The target is a bacterial YCII-related domain-containing protein.

Target sequence: MSNYMLIYVGGDPEWATNTTPADMEAAMQAWTDWMEKLRAKDQLVDGGDPLNYGGKRVNADGVVTDIAAIEFKELVSGYSIVKAESYDEAVEITKTCPIFNHPGCSVEVREIMQMG

Starting antibody Fv, numbered sequentially along each chain: VH: EVQLVQSGAEVKKPGSSVKVSCKASGYTFTIYSIHWVRQAPGQGLEWIGEINPDKGSANYNQKFKDRATLTVDKSTSTAYMELSSLRSEDTAVYYCARLPPFKPYFRLLDIWGQGTLVTVSS VL: DIQMTQSPSSVSASVGDRVTITCKASQGIYSLLAWYQQKPGKSPKLLIYAANNLQSGVPSRFSDSGSGTDFTLTISSLQPEDFATYFCQQALIVPITFGGGTKVEIK

Predicted starting complex, target first:
């Protein structure tokens, strides 16, 4: 078994405008259920952290730039870490992630190298 | 029923510390972040920081970074906020509140504790 | 940090009055704004968010409007239970920041 980082990318900030309180409650329940299901199988290594909007990019030449708002679908918005036997299983776990209820979201799945 | 229940009011001397507790019930504690907000008498709301209850990792408002410590006890579903080097201007009601786990870009504090009055006086 | 400027700081009104509260963000926050109601001695209560999404149990006389930097909370016909302090909050980033509050008082 290996650890896989699920890197959440994108998310339309105007999504909330069309999200009713009932839709919001359903979304909160979906995230709760998904995390509890993984935890019960000992597959949730880290529930992750949401990332603040925006950020800085530091380039090899030392130039620092702000991440532009026009790159919303390229902006990493959060992450989680799961445990799986293979990329195939990690992808199947990812397909059940509630993040896909948000328009314009994608998830990059990356195996974490074991160090030490 | 989802609840955040805080410890009782405290009276403290300048230079001392206070530790406020926030016990969660009715939901899975480790899935929602806990945020701390204070309100001085007759004033607005000021965000102190947040904690991930699963990892115990915290972020602080820069104003409080050197004096505030946020912790959790997963076994009792309780979050704590400790504020050191107290001054009279720290007299306020201190609230805990939870923030839903989903992303992106919408930070709602949907359930609040009842508040804890901390009075700092000589 | 995103600064939230709320006005007026207080308003005296009678039952049945229309009350309008404004909130301005120091930078664009899309429609990601929340309004809280706080009654004396109580904690804030989430009231409405993101263009007329009323929390369960919140009466339809409450509405909000705006996007970008300029936002408005409206109470169409003030009721006795609406005398409270109202806060806006930008919901886009941490540090979470609030408007200075608007106290709605009985005339």
């Amino acid at each position: 078994m290996s650890n896989y980082m699920l890197i959440y990318v994108g998310g339309d900030p105007e999504w909330a405008t069309n999200t009713t309180p009932a839709d919001m409650e359903a979304a909160m329940q979906a995230w709760t259920d998904w995390m509890e299901k993984l935890r019960a199988k000992d597959q949730l290594v880290d529930g992750g952290d949401p990332l603040n909007y925006g950020g800085k990019r530091v380039n090899a030449d030392g130039v620092v730039t702000d991440i532009a708002a026009i790159e919303f679908k390229e902006l990493v918005s959060g992450y989680s870490i799961v445990k799986a036997e293979s990329y195939d299983e990690a992808v199947e776990i990812t397909k059940t992630c509630p993040i896909f209820n948000h328009p314009g979201c994608s998830v990059e799945v990356r195996e974490i190298m074991q160090m030490g | 029923e989802v609840q955040l229940v805080q410890s009782g009011a405290e009276v403290k001397k300048p230079g001392s510390s206070v530790k406020v507790s926030c016990k969660a019930s009715g939901y899975t504690f480790t899935i929602y972040s806990i945020h701390w907000v204070r309100q001085a008498p007759g004033q607005g709301l000021e965000w102190i920081g947040e904690i991930n209850p699963d990892k115990g990792s915290a972020n602080y408002n820069q104003k409080f970074k050197d004096r505030a410590t946020l912790t959790v006890d997963k076994s009792t579903s309780t979050a704590y906020m400790e504020l050191s080097s107290l001054r009279s201007e720290d007299t306020a009601v201190y609230y805990c509140a939870r923030l839903p786990p989903f992303k992106p870009y919408f930070r709602l504090l949907d359930i609040w504790g009842q508040g804890t009055l901390v009075t700092v006086s000589s | 940090d995103i600064q939230m400027t709320q006005s007026p700081s207080s308003v005296s009104a009678s039952v049945g009055d229309r009350v309008t509260i404004t909130c301005k963000a120091s930078q664009g926050i899309y429609s990601l704004l929340a309004w809280y109601q706080q009654k004396p001695g109580k904690s804030p209560k989430l009231l409405i968010y993101a263009a007329n999404n009323l929390q369960s149990g919140v009466p339809s006389r409450f509405s909000d409007s705006g996007s970008g930097t300029d936002f408005t909370l409206t109470i169409s016909s003030l009721q006795p239970e609406d005398f409270a302090t109202y806060f806006c909050q930008q919901a886009l980033i941490v540090p979470i920041t609030f408007g200075g509050g608007t106290k709605v008082e009985i005339k």

All structures and binding effects described here are predicted by computation, and none is measured.

## Trial 1: Heavy position 105

With heavy Y105->T, predicted affinity decreases. The tyrosine lies against target G11, P13, Y53, F72, L75 and S77, whereas threonine only grazes target P50, L51 and Y53. It is probably too small to cover this broad surface. The starting design remains the current lead.

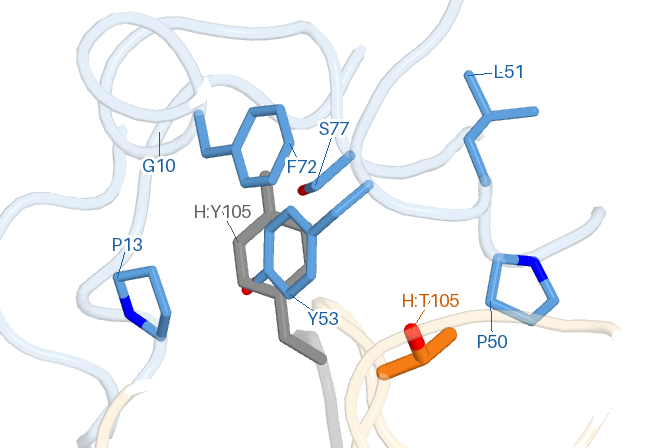
Heavy Y105->T, with the old side chain gray, the new one orange, and target residues including P13, Y53 and F72 blue. Only one of the repeated predictions is pictured each time, with dashes for its possible hydrogen bonds; the text counts only contacts that most of the models share.

## Trial 2: Two glutamates

Heavy F106->E/light Y30->E scores far below the current lead. Heavy F106 covers target A16 and M24, while light Y30 touches target P13, E14 and F72 and hydrogen-bonds to target Y53. The variant cannot be placed reliably, but charge beside nonpolar groups and acidic target E14 is a plausible cost.

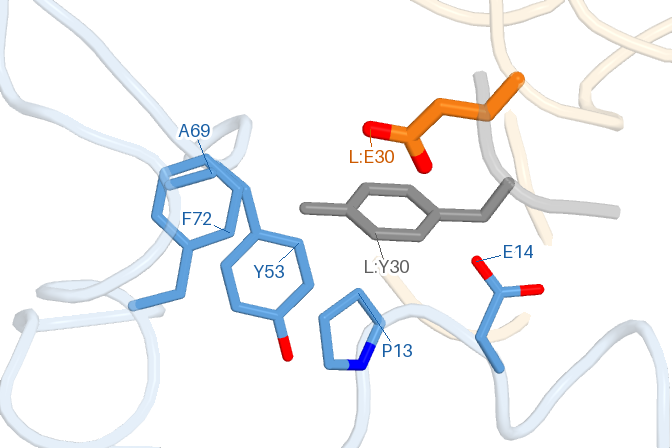
Light Y30->E with target P13, E14, Y53 and F72.

## Trial 3: Removing a hydroxyl

Heavy Y105->F makes the design more likely to bind, by the model, and is carried forward. The ring keeps target Y53, F72, L75 and S77, and exchanges target G11 and P13 for L51 and N52. Together with the threonine result, this suggests that the site favors a large ring but has no use for the hydroxyl, which makes no hydrogen bond to the target.

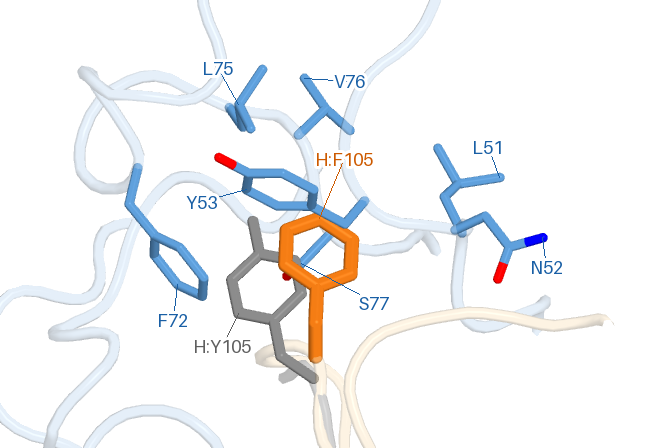
Heavy Y105->F with target L51, N52, Y53, F72 and L75.

## Trial 4: Light-chain tyrosines

The modelled interface deteriorates with light Y30->L/Y49->H. Leucine retains target P13 but loses target F72 and Y53, including the hydrogen bond to the latter. Histidine retains target M24 but loses target P21 and the bond to the target T19 backbone. Both tyrosines seem to supply useful reach, and either loss could explain the result.

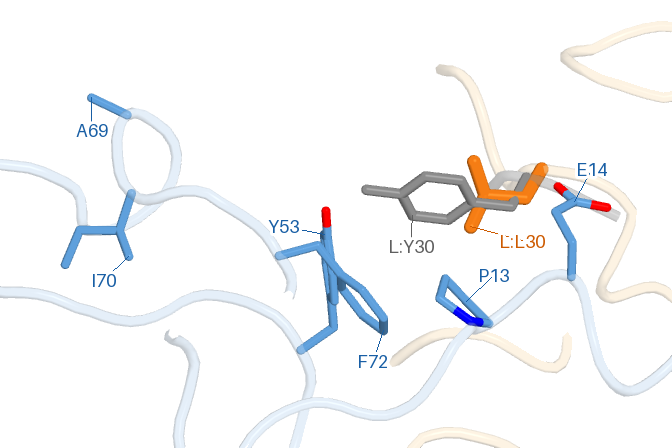
Light Y30->L with target P13, Y53 and F72.

## Trial 5: Light positions 50 and 93

Light A50->G/I93->L scores below the current lead. Without alanine's methyl group, contact with target A16 nearly vanishes, while leucine still meets target Y53. The salt bridge from heavy D54 to target R39 also disappears, so the cost may not be purely local.

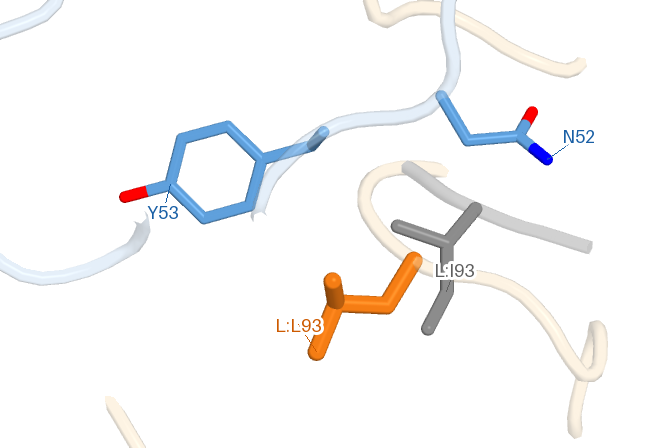
Light I93->L with target N52 and Y53.

## Trial 6: Polar residues at the same sites

Predicted affinity decreases with light A50->H/I93->S. Histidine keeps target A16 and adds target T17, but serine hardly reaches target Y53. Losing isoleucine's nonpolar contact with that ring may outweigh the gain, although neither mutation is tested alone.

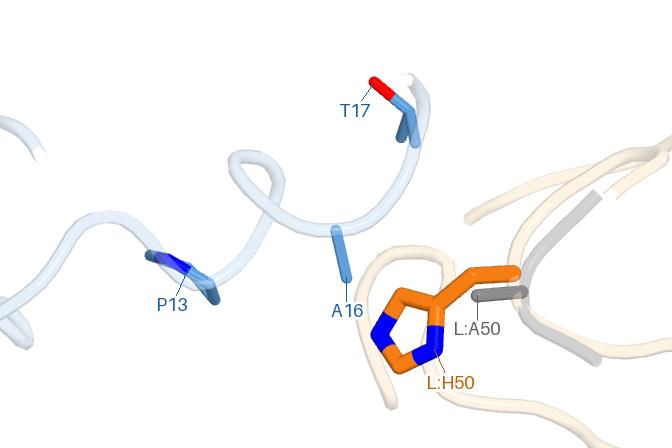
Light A50->H with target P13, A16 and T17.

## Trial 7: Light position 31

Light S31->M leaves the design far less likely to bind, by the model. Serine hydrogen-bonds to target E14, which the methionine side chain cannot do. No dependable binding arrangement emerges, so the lost bond and the extra bulk are only possible causes.

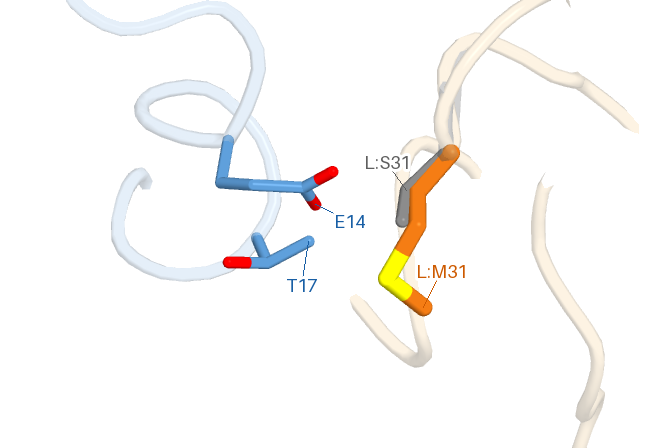
Light S31->M laid onto the earlier design's pose, with target E14 and T17.

## Trial 8: Heavy 104 and light 32

With heavy P104->L/light L32->N, predicted affinity increases greatly, and both mutations join heavy F105 in the current lead. The proline rests against target W15 and H102, whereas the new leucine reaches target I99, H102 and C105. Light L32 only brushes target P13 and A16, but asparagine hydrogen-bonds to the target P13 backbone.

A longer nonpolar side chain plausibly suits the first site, and an amide the available backbone at the second. Their separate contributions are unknown.

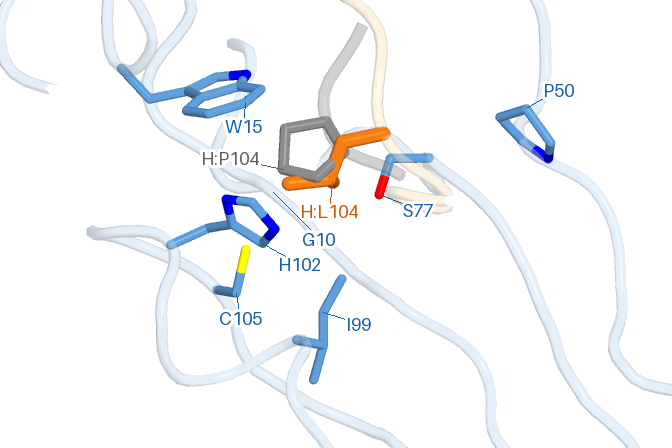
Heavy P104->L with target W15, I99, H102 and C105.

## Trial 9: Heavy positions 31 and 54

Heavy I31->F/D54->E scores about level with the current lead, which is retained. Phenylalanine keeps target T32 and M35 and adds target E36, R39 and L44. Glutamate preserves the salt bridge to target R39 and bonds to the target G47 backbone, but approaches acidic target D46. Repulsion, along with packing lost at heavy T28 and Y32, may offset the gains.

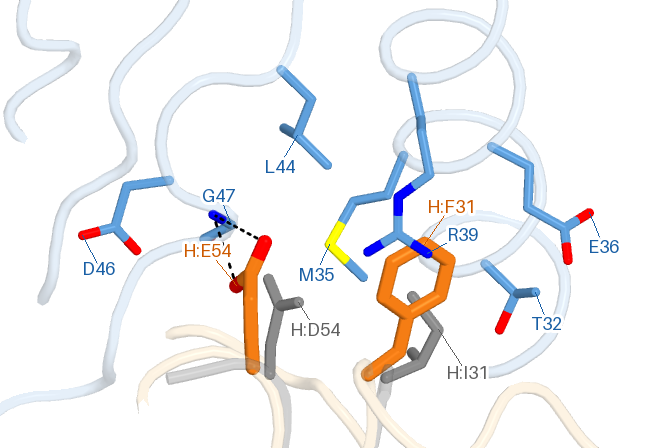
Heavy I31->F/D54->E with target M35, R39, D46 and G47.

## Trial 10: Heavy positions 32 and 102

Under heavy Y32->L/F102->M, the modelled interface deteriorates. Leucine touches target M28, as the tyrosine does. Heavy F102 spans target W15, M24, A27, M28, W31 and H102, of which methionine keeps only A27 and H102. Poorer filling of this hydrophobic patch is the likelier cause, though the pair does not prove it.

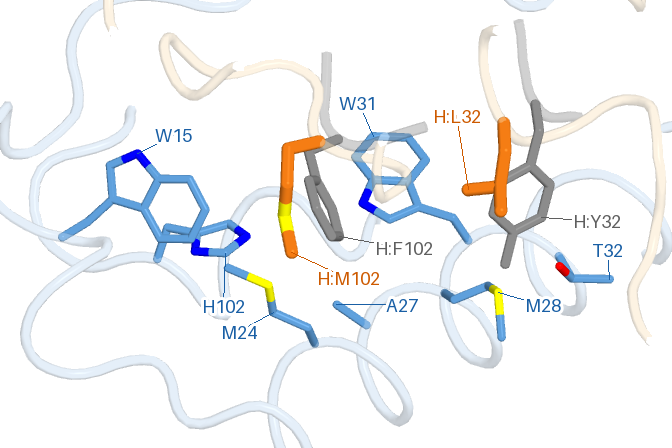
Heavy Y32->L/F102->M with target W15, M24, M28 and W31.

## Trial 11: Heavy position 54 alone

Heavy D54->E leaves predicted affinity essentially unchanged and is not kept. Either acid pairs with target R39. The longer one again bonds to the target G47 backbone while nearing the negative charge of target D46, and these effects may cancel.

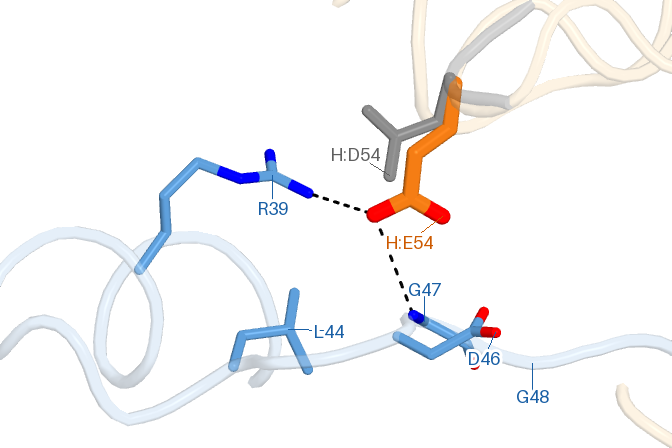
Heavy D54->E with target R39, D46 and G47.

## Trial 12: Heavy position 28

With heavy T28->S, the design is about as likely to bind, by the model, and the current lead stands. Serine keeps the hydrogen bond to target E36 but gives up the packing against it, suggesting that threonine's methyl group matters little.

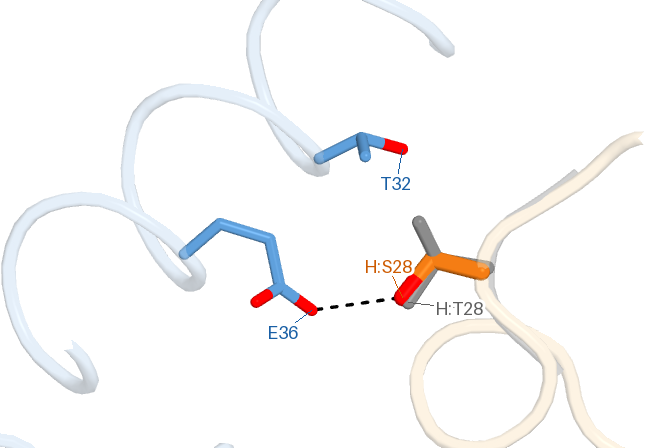
Heavy T28->S with target T32 and E36.

## Trial 13: Two methionines

Heavy K103->M/F106->M scores on a par with the current lead and is not adopted. Lysine lies along target Y8, W31, G48 and D49 and bonds to the G48 backbone. Its replacement instead meets target W15, M24, A27 and M28. Heavy M106 keeps target A16 but loses target W15 and M24, so heavy M103 may compensate by covering that surface.

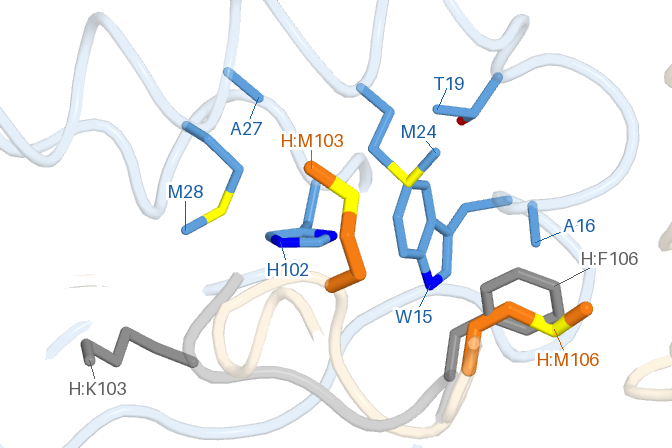
Heavy K103->M/F106->M, with the old binder laid onto the new pose beside target W15, A16, M24 and M28.

## Trial 14: Heavy position 31 alone

Predicted affinity holds steady with heavy I31->F, so isoleucine stays. The ring adds target E36 and R39 to the existing T32 and M35 contacts, but heavy T28, Y32 and K103 each lose some packing. The extra bulk appears to redistribute contact without a net benefit.

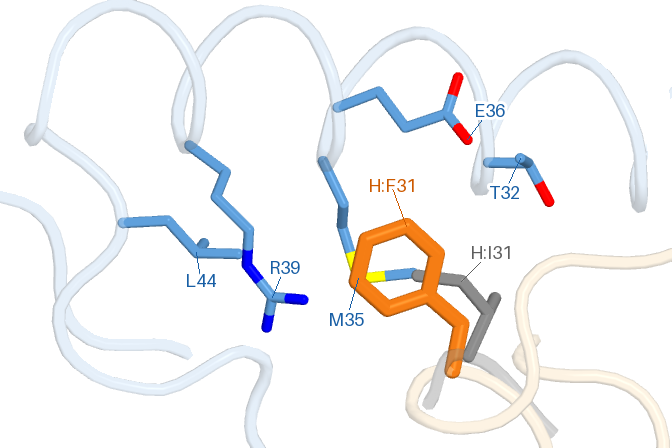
Heavy I31->F with target T32, M35, E36 and R39.

## Trial 15: Two arginines

Predicted affinity decreases sharply with heavy R98->Y/R107->P. Heavy R98 makes only glancing contact with target M28, while heavy R107 lies against target P50 and bonds to the target L51 backbone. The variant has no trustworthy pose. Proline cannot make that bond, and either mutation might reshape the CDR-H3 loop.

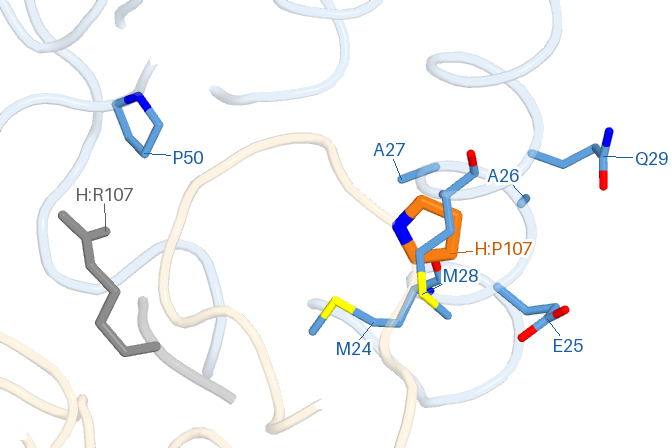
Heavy R107->P laid onto the earlier design's pose, with target M24, M28 and P50.

## The resulting design

The best design is the one from trial 8, carrying heavy P104->L/heavy Y105->F/light L32->N. It scores far above the start, and its interface is predicted with confidence.

Final sequence: VH: EVQLVQSGAEVKKPGSSVKVSCKASGYTFTIYSIHWVRQAPGQGLEWIGEINPDKGSANYNQKFKDRATLTVDKSTSTAYMELSSLRSEDTAVYYCARLPPFKLFFRLLDIWGQGTLVTVSS VL: DIQMTQSPSSVSASVGDRVTITCKASQGIYSNLAWYQQKPGKSPKLLIYAANNLQSGVPSRFSDSGSGTDFTLTISSLQPEDFATYFCQQALIVPITFGGGTKVEIK

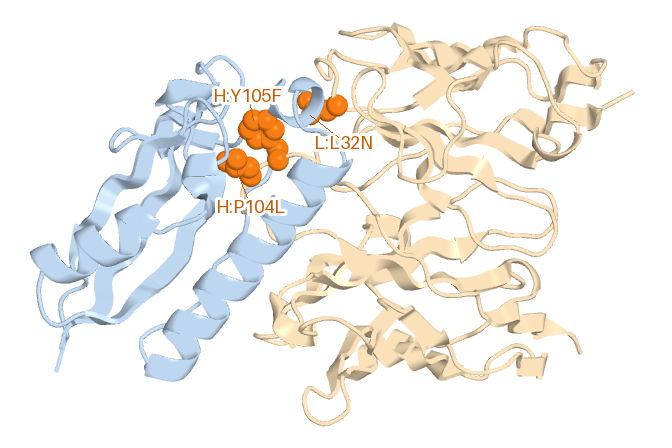
The whole final complex, with the target pale blue, the binder pale orange, and side chains that differ from the start as orange spheres.

## What the predictions favor

The modelled interface centers on large nonpolar side chains in CDR-H3. Heavy F102 and F106 cover the patch around target W15 and M24, heavy L104 reaches target I99 and C105, and heavy F105 meets target F72. At heavy 105, phenylalanine is preferred to tyrosine, and tyrosine to threonine.

Around this core, the predictions favor compact hydrogen-bonding residues: light S31 for target E14, and light N32, tested only alongside heavy L104, for the target P13 backbone. Paired trials also support keeping light Y30, Y49, A50 and I93. The region facing target E36 and R39 is more tolerant, accepting serine at heavy 28, phenylalanine at heavy 31 or glutamate at heavy 54 without gain.

The changes most strongly disfavored are methionine at light 31, glutamates together at heavy 106 and light 30, and tyrosine with proline in place of heavy R98 and R107.